The starting design was a nanobody (VHH) of 115 residues, modelled against a DUF2007 domain-containing protein from Virgibacillus. Its CDR3 ran alongside a strand of the target, while CDR1, CDR2 and the neighbouring framework gathered around a helix. All structures and binding effects described here were inferred by computation, not observed in experiments.

Target sequence: MEKVKKMDAYYRTESNAESAKAKLETLKVEKVLVERVPDSSRNGLMEVIKNMFTDDTKDHHHDPQILHVEVADEDFAEANKIVQESEGFISKE

Starting binder sequence: QVQLQESGGGLVQPGGSLRLSCAASGSVSSIYAVGWYRQPPGKQREWVATIDKYGKLDYADSVKGRFAISRDNAKNTVYLQMNDLKPEDTAVYYCNAVEPRIISWGQGTQVTVSS

A model of the two together, with the target as the first chain:
Amino acid sequence: MEKVKKMDAYYRTESNAESAKAKLETLKVEKVLVERVPDSSRNGLMEVIKNMFTDDTKDHHHDPQILHVEVADEDFAEANKIVQESEGFISKE
Amino acid sequence: QVQLQESGGGLVQPGGSLRLSCAASGSVSSIYAVGWYRQPPGKQREWVATIDKYGKLDYADSVKGRFAISRDNAKNTVYLQMNDLKPEDTAVYYCNAVEPRIISWGQGTQVTVSS
């Protein structure tokens, strides 16, 4: 029986998050969910990410997304690769 | 990537003070911002304070005037000075570091404010 690992990843745009979701759905996933980060100022992490995006370039759409992933342990390395190649920010503990 | 180690938690009486430390090692030059977060018992993790690479400070409304975030670049360490502590400040406190494409978290340090 496979063990499931969880990962949250952050994306600058909905387009990048949805592209990553589509690639992750080719793996053994229990959950791949994209949700928009609320406009609330109470999430200081999201505010930092928004500010960092603004510093990088003028051309980016600022519609931050969070991608929730639950994937079989054997596919976790490939999931990590997909997120990084799609310009996601991975939470590492 | 960056590794983080929190320290300085403990048991303290209401009105007391603690200073938390978040020591960073590894590729620290890429850090855009360091933040403090806390998870009260049975609640979701919540943001407390942030210092960015430009020195801009920001605080949650619930801690403004009581907590101060600072950085010692020589030690690659970020501090959270917590004054006038209240029972509702009881939580596990975490630091994180935001880098391009990576968010690194420490393991947490327990703060308990109790009579």

Residues were numbered sequentially along each chain, not by an antibody scheme. Along the strand, binder Arg101, Ile103 and Trp105 formed backbone hydrogen bonds with target Ile90 and Lys92. At the helix, binder Tyr32, Ala33, Thr50 and Val98 surrounded target Val48, and framework Tyr37 hydrogen-bonded to the backbone of target Leu45. Each step altered the best design so far, termed the reference, and was compared with it.

The first step, I103F, replaced a CDR3 isoleucine that rested against target Tyr10, Leu45 and Phe89 while its backbone paired with Ile90 and Lys92. Where this replacement was made, the binder's predicted affinity fell. The variant could not be placed reliably, so its contacts were unknown; a rigid phenyl ring may have been too large for the space.

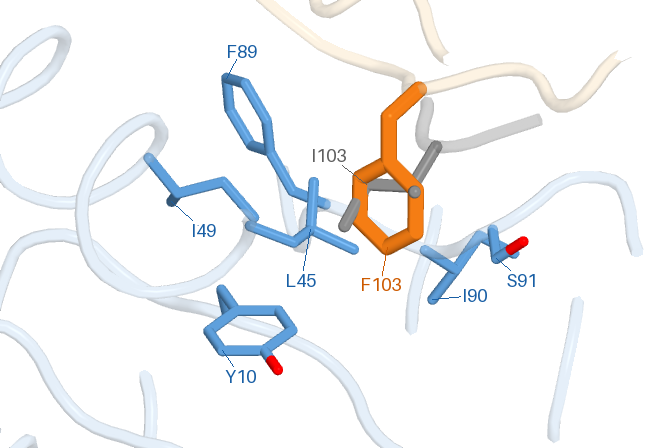
I103F beside target Tyr10, Leu45 and Phe89, with the old side chain in gray, the new one in orange and target residues in blue. Dashes in these pictures mark polar contacts in a single prediction; the text counts only contacts that most of the models share.

Y32A removed a CDR1 ring that lay against target Val48, Met52 and Asp55, from a residue that also hydrogen-bonded to Asp55. If the binder underwent this change, the complex was expected to form less readily. No dependable pose emerged, but a methyl group probably could not cover the surface that tyrosine had spanned.

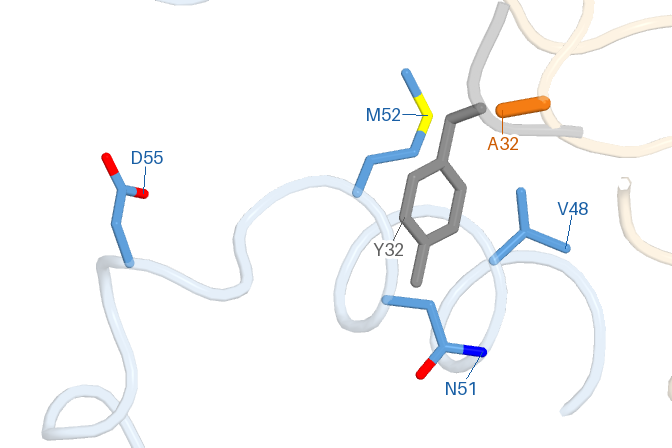
Y32A with target Val48, Asn51, Met52 and Asp55.

N96E changed an asparagine at the base of CDR3 that only grazed target Leu45. The variant's computed affinity decreased sharply, and its position on the target was uncertain. A longer, negatively charged side chain may have been costly to bury beside a leucine.

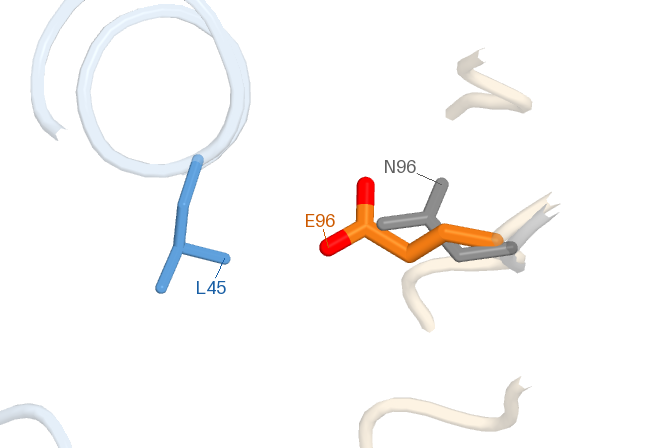
N96E next to target Leu45.

R101H replaced a CDR3 arginine that leaned on target Glu87, hydrogen-bonded to that residue's backbone, and paired through its own backbone with target Ile90. With R101H, predicted binding came out stronger than for the starting design, and the variant became the reference. His101 retained the Glu87 contact and the Ile90 pairing but bonded to the backbone of target Gly88 instead. Nearby, binder Pro100 took over from Val98 in touching target Met52. The compact imidazole may have suited a short-range backbone bond better than the long, flexible arginine did.

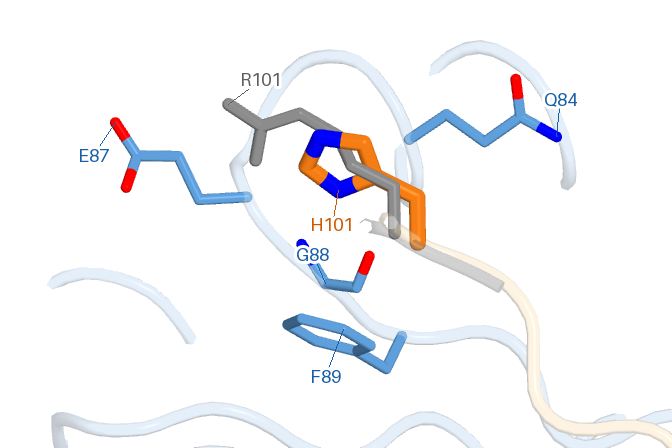
R101H among target Gln84, Glu87, Gly88 and Phe89.

Y32R returned to the CDR1 tyrosine, which in this reference contacted target Val48 and Met52. Where arginine was introduced, modelled affinity dropped steeply. Arg32 reached Met52 but not Val48, suggesting that a slender chain with a charged tip was a poor substitute for a ring on this nonpolar patch.

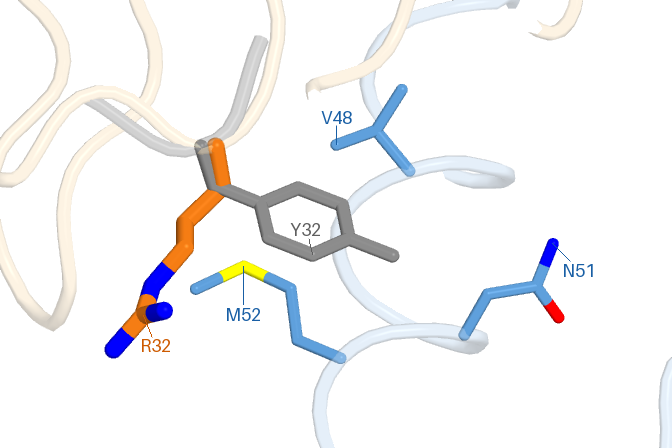
Y32R with target Val48, Asn51 and Met52.

Y32V put a small hydrophobic residue in place of the same tyrosine, over target Val48 and Met52. With valine there, the complex was predicted to form far less readily. Val32 likewise held only Met52 and was probably too short to bridge the two helix residues.

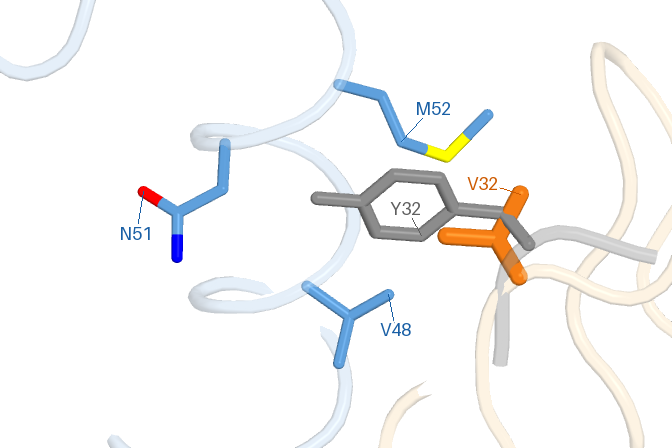
Y32V facing target Val48, Asn51 and Met52.

T50M lengthened a CDR2 residue that by now made only marginal contact with target Val48. The variant's predicted affinity decreased greatly. Met50 did settle against Val48, so the contacts did not explain the loss, and closer packing on this valine was evidently no guarantee of a benefit.

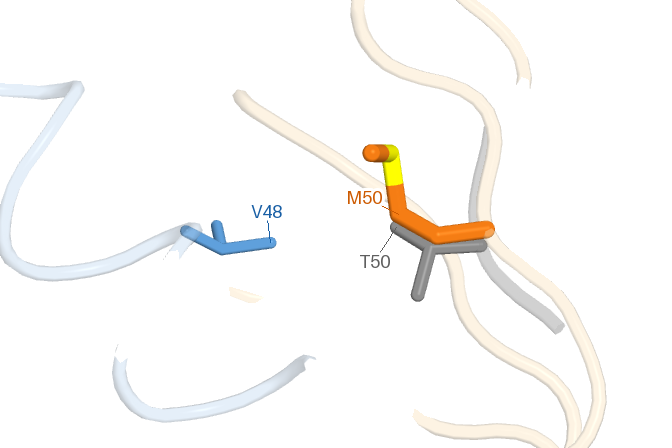
T50M beside target Val48.

A33L enlarged the CDR1 alanine whose methyl group met target Val48. With A33L, computed binding came out much weaker than for the reference. No trustworthy arrangement of the complex was obtained. Since alanine already reached the helix, three more carbons may have pushed the surfaces apart.

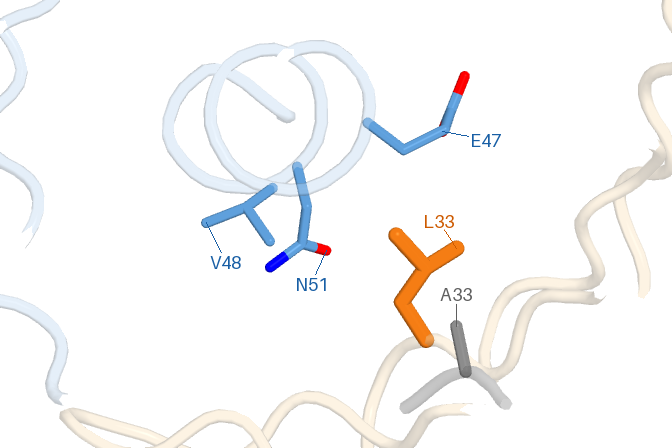
A33L near target Glu47, Val48 and Asn51.

Y32I exchanged the tyrosine covering target Val48 and Met52 for a branched residue one carbon larger than valine. Where this replacement was made, expected affinity fell a long way. Ile32 touched Met52 alone; binder Pro100 also lost its contact with that methionine, while framework Trp47 gained one with target Asn43. Hydrophobicity apparently could not make up for the reach and flat shape of the ring.

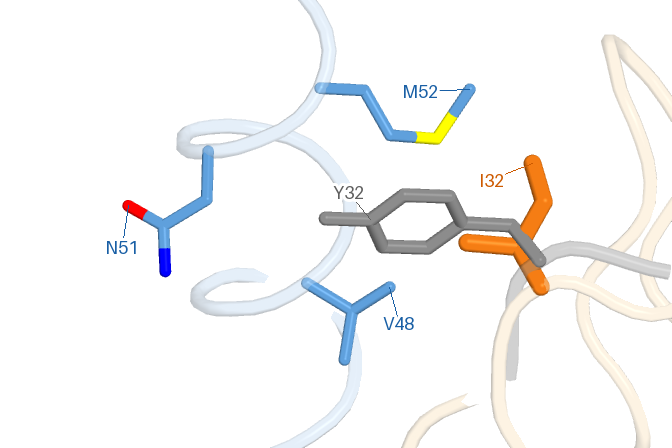
Y32I alongside target Val48, Asn51 and Met52.

I102F altered a CDR3 isoleucine that lay against target Lys92. If the binder took on this replacement, its complex was predicted to form more readily, and R101H/I102F became the reference. Phe102 contacted target Gln84 and Ile90 in place of Lys92, and binder His101 added a hydrogen bond to the Gln84 backbone. The ring plausibly bridged the strand and the adjoining helix, finding a firmer seat than a mobile lysine had offered.

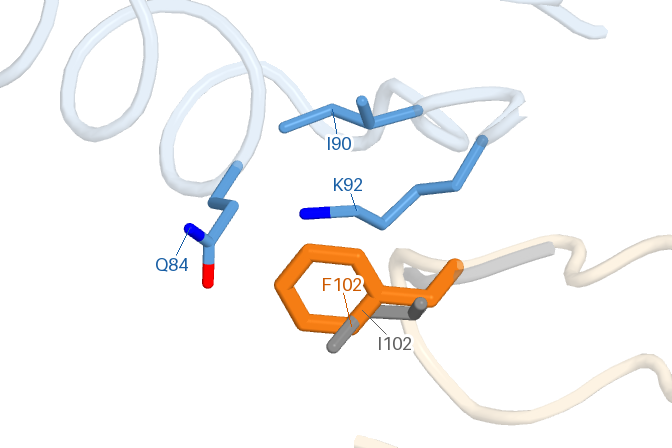
I102F with target Gln84, Ile90 and Lys92.

Y32M replaced binder Tyr32, which now hydrogen-bonded to the backbone of target Asn51 as well as covering Val48 and Met52. The variant's modelled affinity decreased markedly. Met32 kept only the Met52 contact. Although long and nonpolar, methionine offered neither a broad face nor a hydroxyl, which probably accounted for the two lost interactions.

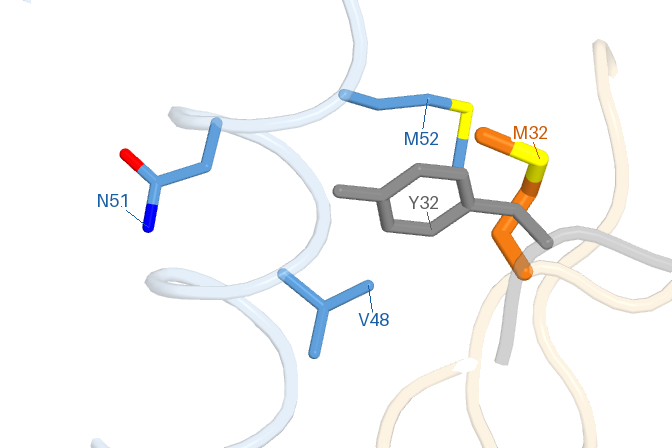
Y32M opposite target Val48, Asn51 and Met52.

I103P changed the isoleucine seated among target Tyr10, Leu45 and Phe89 and backbone-bonded to Ile90 and Lys92. With proline, predicted binding came out far weaker than for the reference, and the binding mode was left unresolved. Proline lacks an amide hydrogen and restricts the main chain, so it probably disrupted the pairing between the strands.

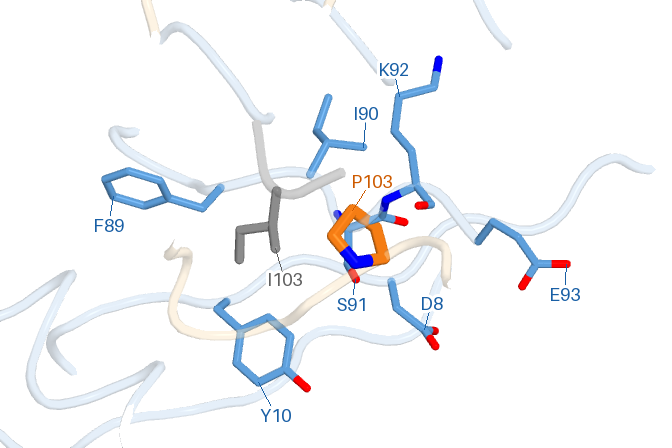
I103P laid onto the earlier design's pose, with target Tyr10 and Phe89 through Glu93.

P100L replaced the CDR3 proline that touched target Met52. Where leucine was introduced, the binder's computed affinity climbed, and R101H/I102F/P100L was carried forward as the reference. Leu100 lay against target Phe53 instead, in the loop just beyond the helix. The longer nonpolar side chain likely reached an aromatic surface that proline could not, although a freer backbone may also have contributed.

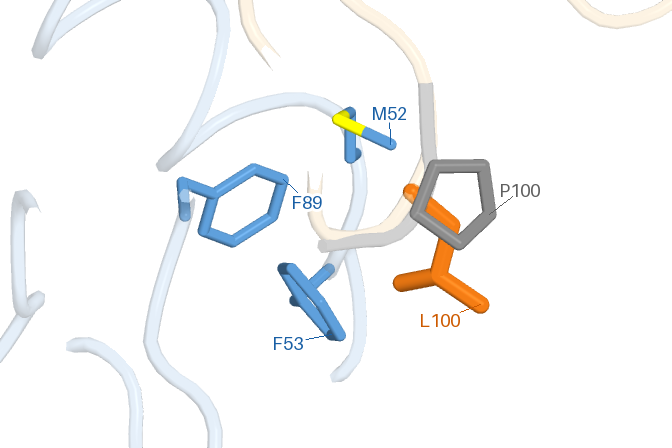
P100L near target Met52, Phe53 and Phe89.

I103H placed an imidazole where the strand-paired isoleucine met target Tyr10, Leu45 and Phe89. If the binder underwent this replacement, the complex was expected to form much less readily. The pose was too uncertain for contacts to be assigned. Burying a polar ring was probably unfavourable, and the earlier phenylalanine result suggested that shape mattered here too.

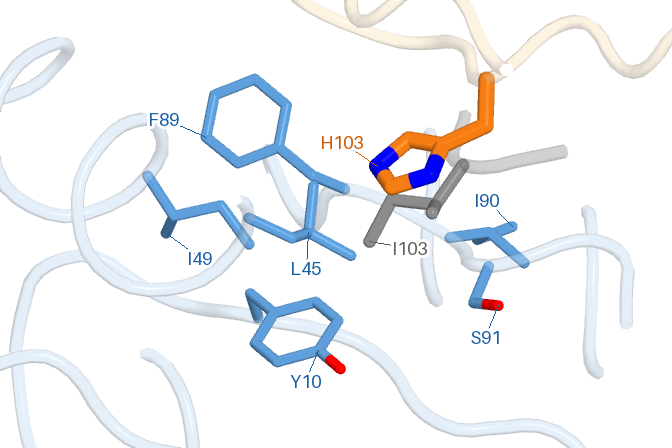
I103H among target Tyr10, Leu45, Ile49 and Phe89.

F102S took away the ring resting on target Gln84 and Ile90. The variant's predicted affinity decreased steeply. Ser102 merely brushed target Phe89, binder His101 lost its Gln84 contact and its bond to Gly88, and binder Trp47 parted from target Asn43. New contacts from binder Tyr54 to target Asp55 and from binder Val98 to target Met52 did not compensate. The phenyl ring thus appeared both to bury surface and to help position its histidine neighbour.

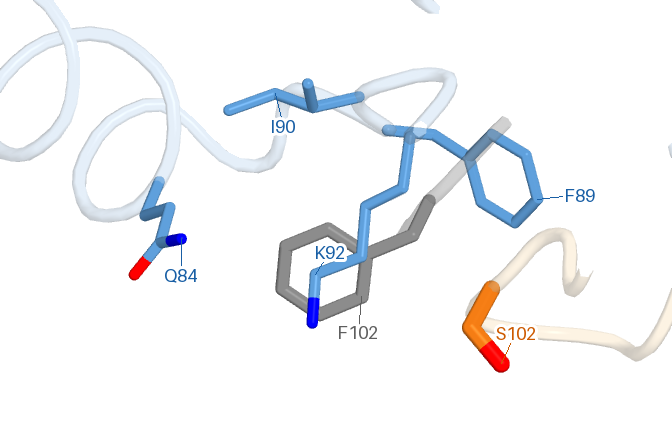
F102S with target Gln84, Phe89, Ile90 and Lys92.

V98Q substituted a longer, polar residue for a CDR3 valine in contact with target Val48. With V98Q, modelled binding came out far weaker than for the reference. The variant had no well-defined placement; its amide may have been confined against the hydrophobic helix face without a hydrogen-bonding partner.

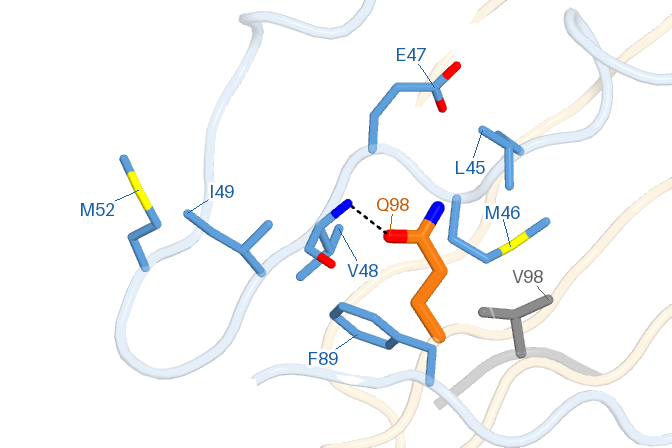
V98Q beside target Leu45, Val48, Ile49, Met52 and Phe89.

E99D shortened a CDR3 glutamate that scarcely reached target Met52 and Phe89. Where this replacement was made, predicted affinity dropped sharply. Asp99 made the same faint contacts, but the interface shifted elsewhere. Binder Tyr32 gained packing against target Asn51 and Asp55, and binder Tyr54 bonded to Asp55, while binder His101 lost its hold on target Gln84 and Gly88 and binder Trp47 left target Asn43. The residue's own contacts did not account for the outcome, which may have reflected a change in the shape of CDR3.

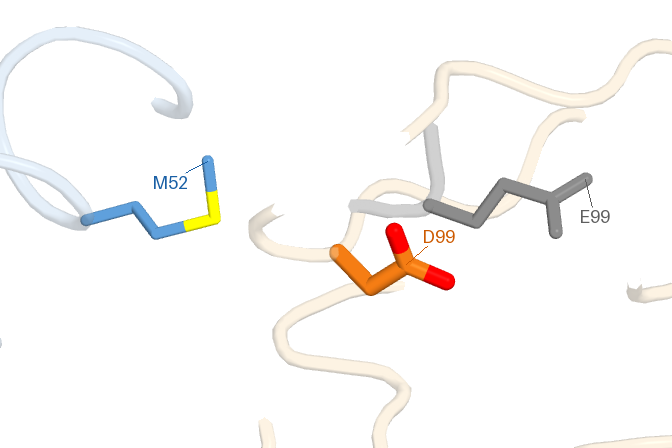
E99D near target Met52.

The best design overall was R101H/I102F/P100L, which was predicted to bind far more strongly than the starting design and had a confidently modelled interface. Its replacements occupied consecutive CDR3 positions, and each had improved predicted binding when added singly to the reference of the time. The model also contained a salt bridge between binder framework Arg45 and target Glu93.

Final binder sequence: QVQLQESGGGLVQPGGSLRLSCAASGSVSSIYAVGWYRQPPGKQREWVATIDKYGKLDYADSVKGRFAISRDNAKNTVYLQMNDLKPEDTAVYYCNAVELHFISWGQGTQVTVSS

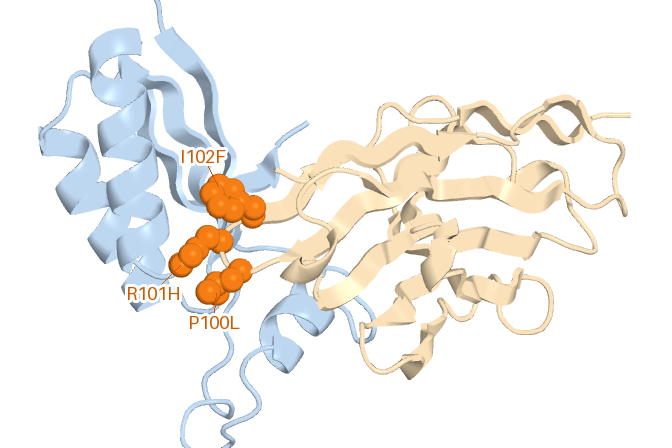
The whole final complex, with the target in pale blue, the binder in pale orange and the side chains that differ from the start as orange spheres.

Taken together, the predictions favoured a binder that paired its backbone with target Ile90 and Lys92 through positions 101, 103 and 105, while covering the nonpolar helix face formed by target Leu45, Val48 and Met52. Within CDR3, they preferred leucine at 100 to reach target Phe53, histidine at 101 to bond with the backbone of target Gly88, and an aromatic ring at 102 across target Gln84 and Ile90. Isoleucine suited 103 best among the residues tried. Over the helix, they favoured tyrosine at 32, the only residue tested there that was seen to span target Val48 and Met52, with small side chains at binder Ala33, Thr50 and Val98.

The predictions disfavoured rings or proline at binder position 103, loss of the ring at 32 or 102, added bulk at 33 or 50, and longer polar or charged side chains at 96 or 98. They also argued for retaining binder Glu99, which, like Asn96, hardly touched the target yet did not tolerate the modest change tried.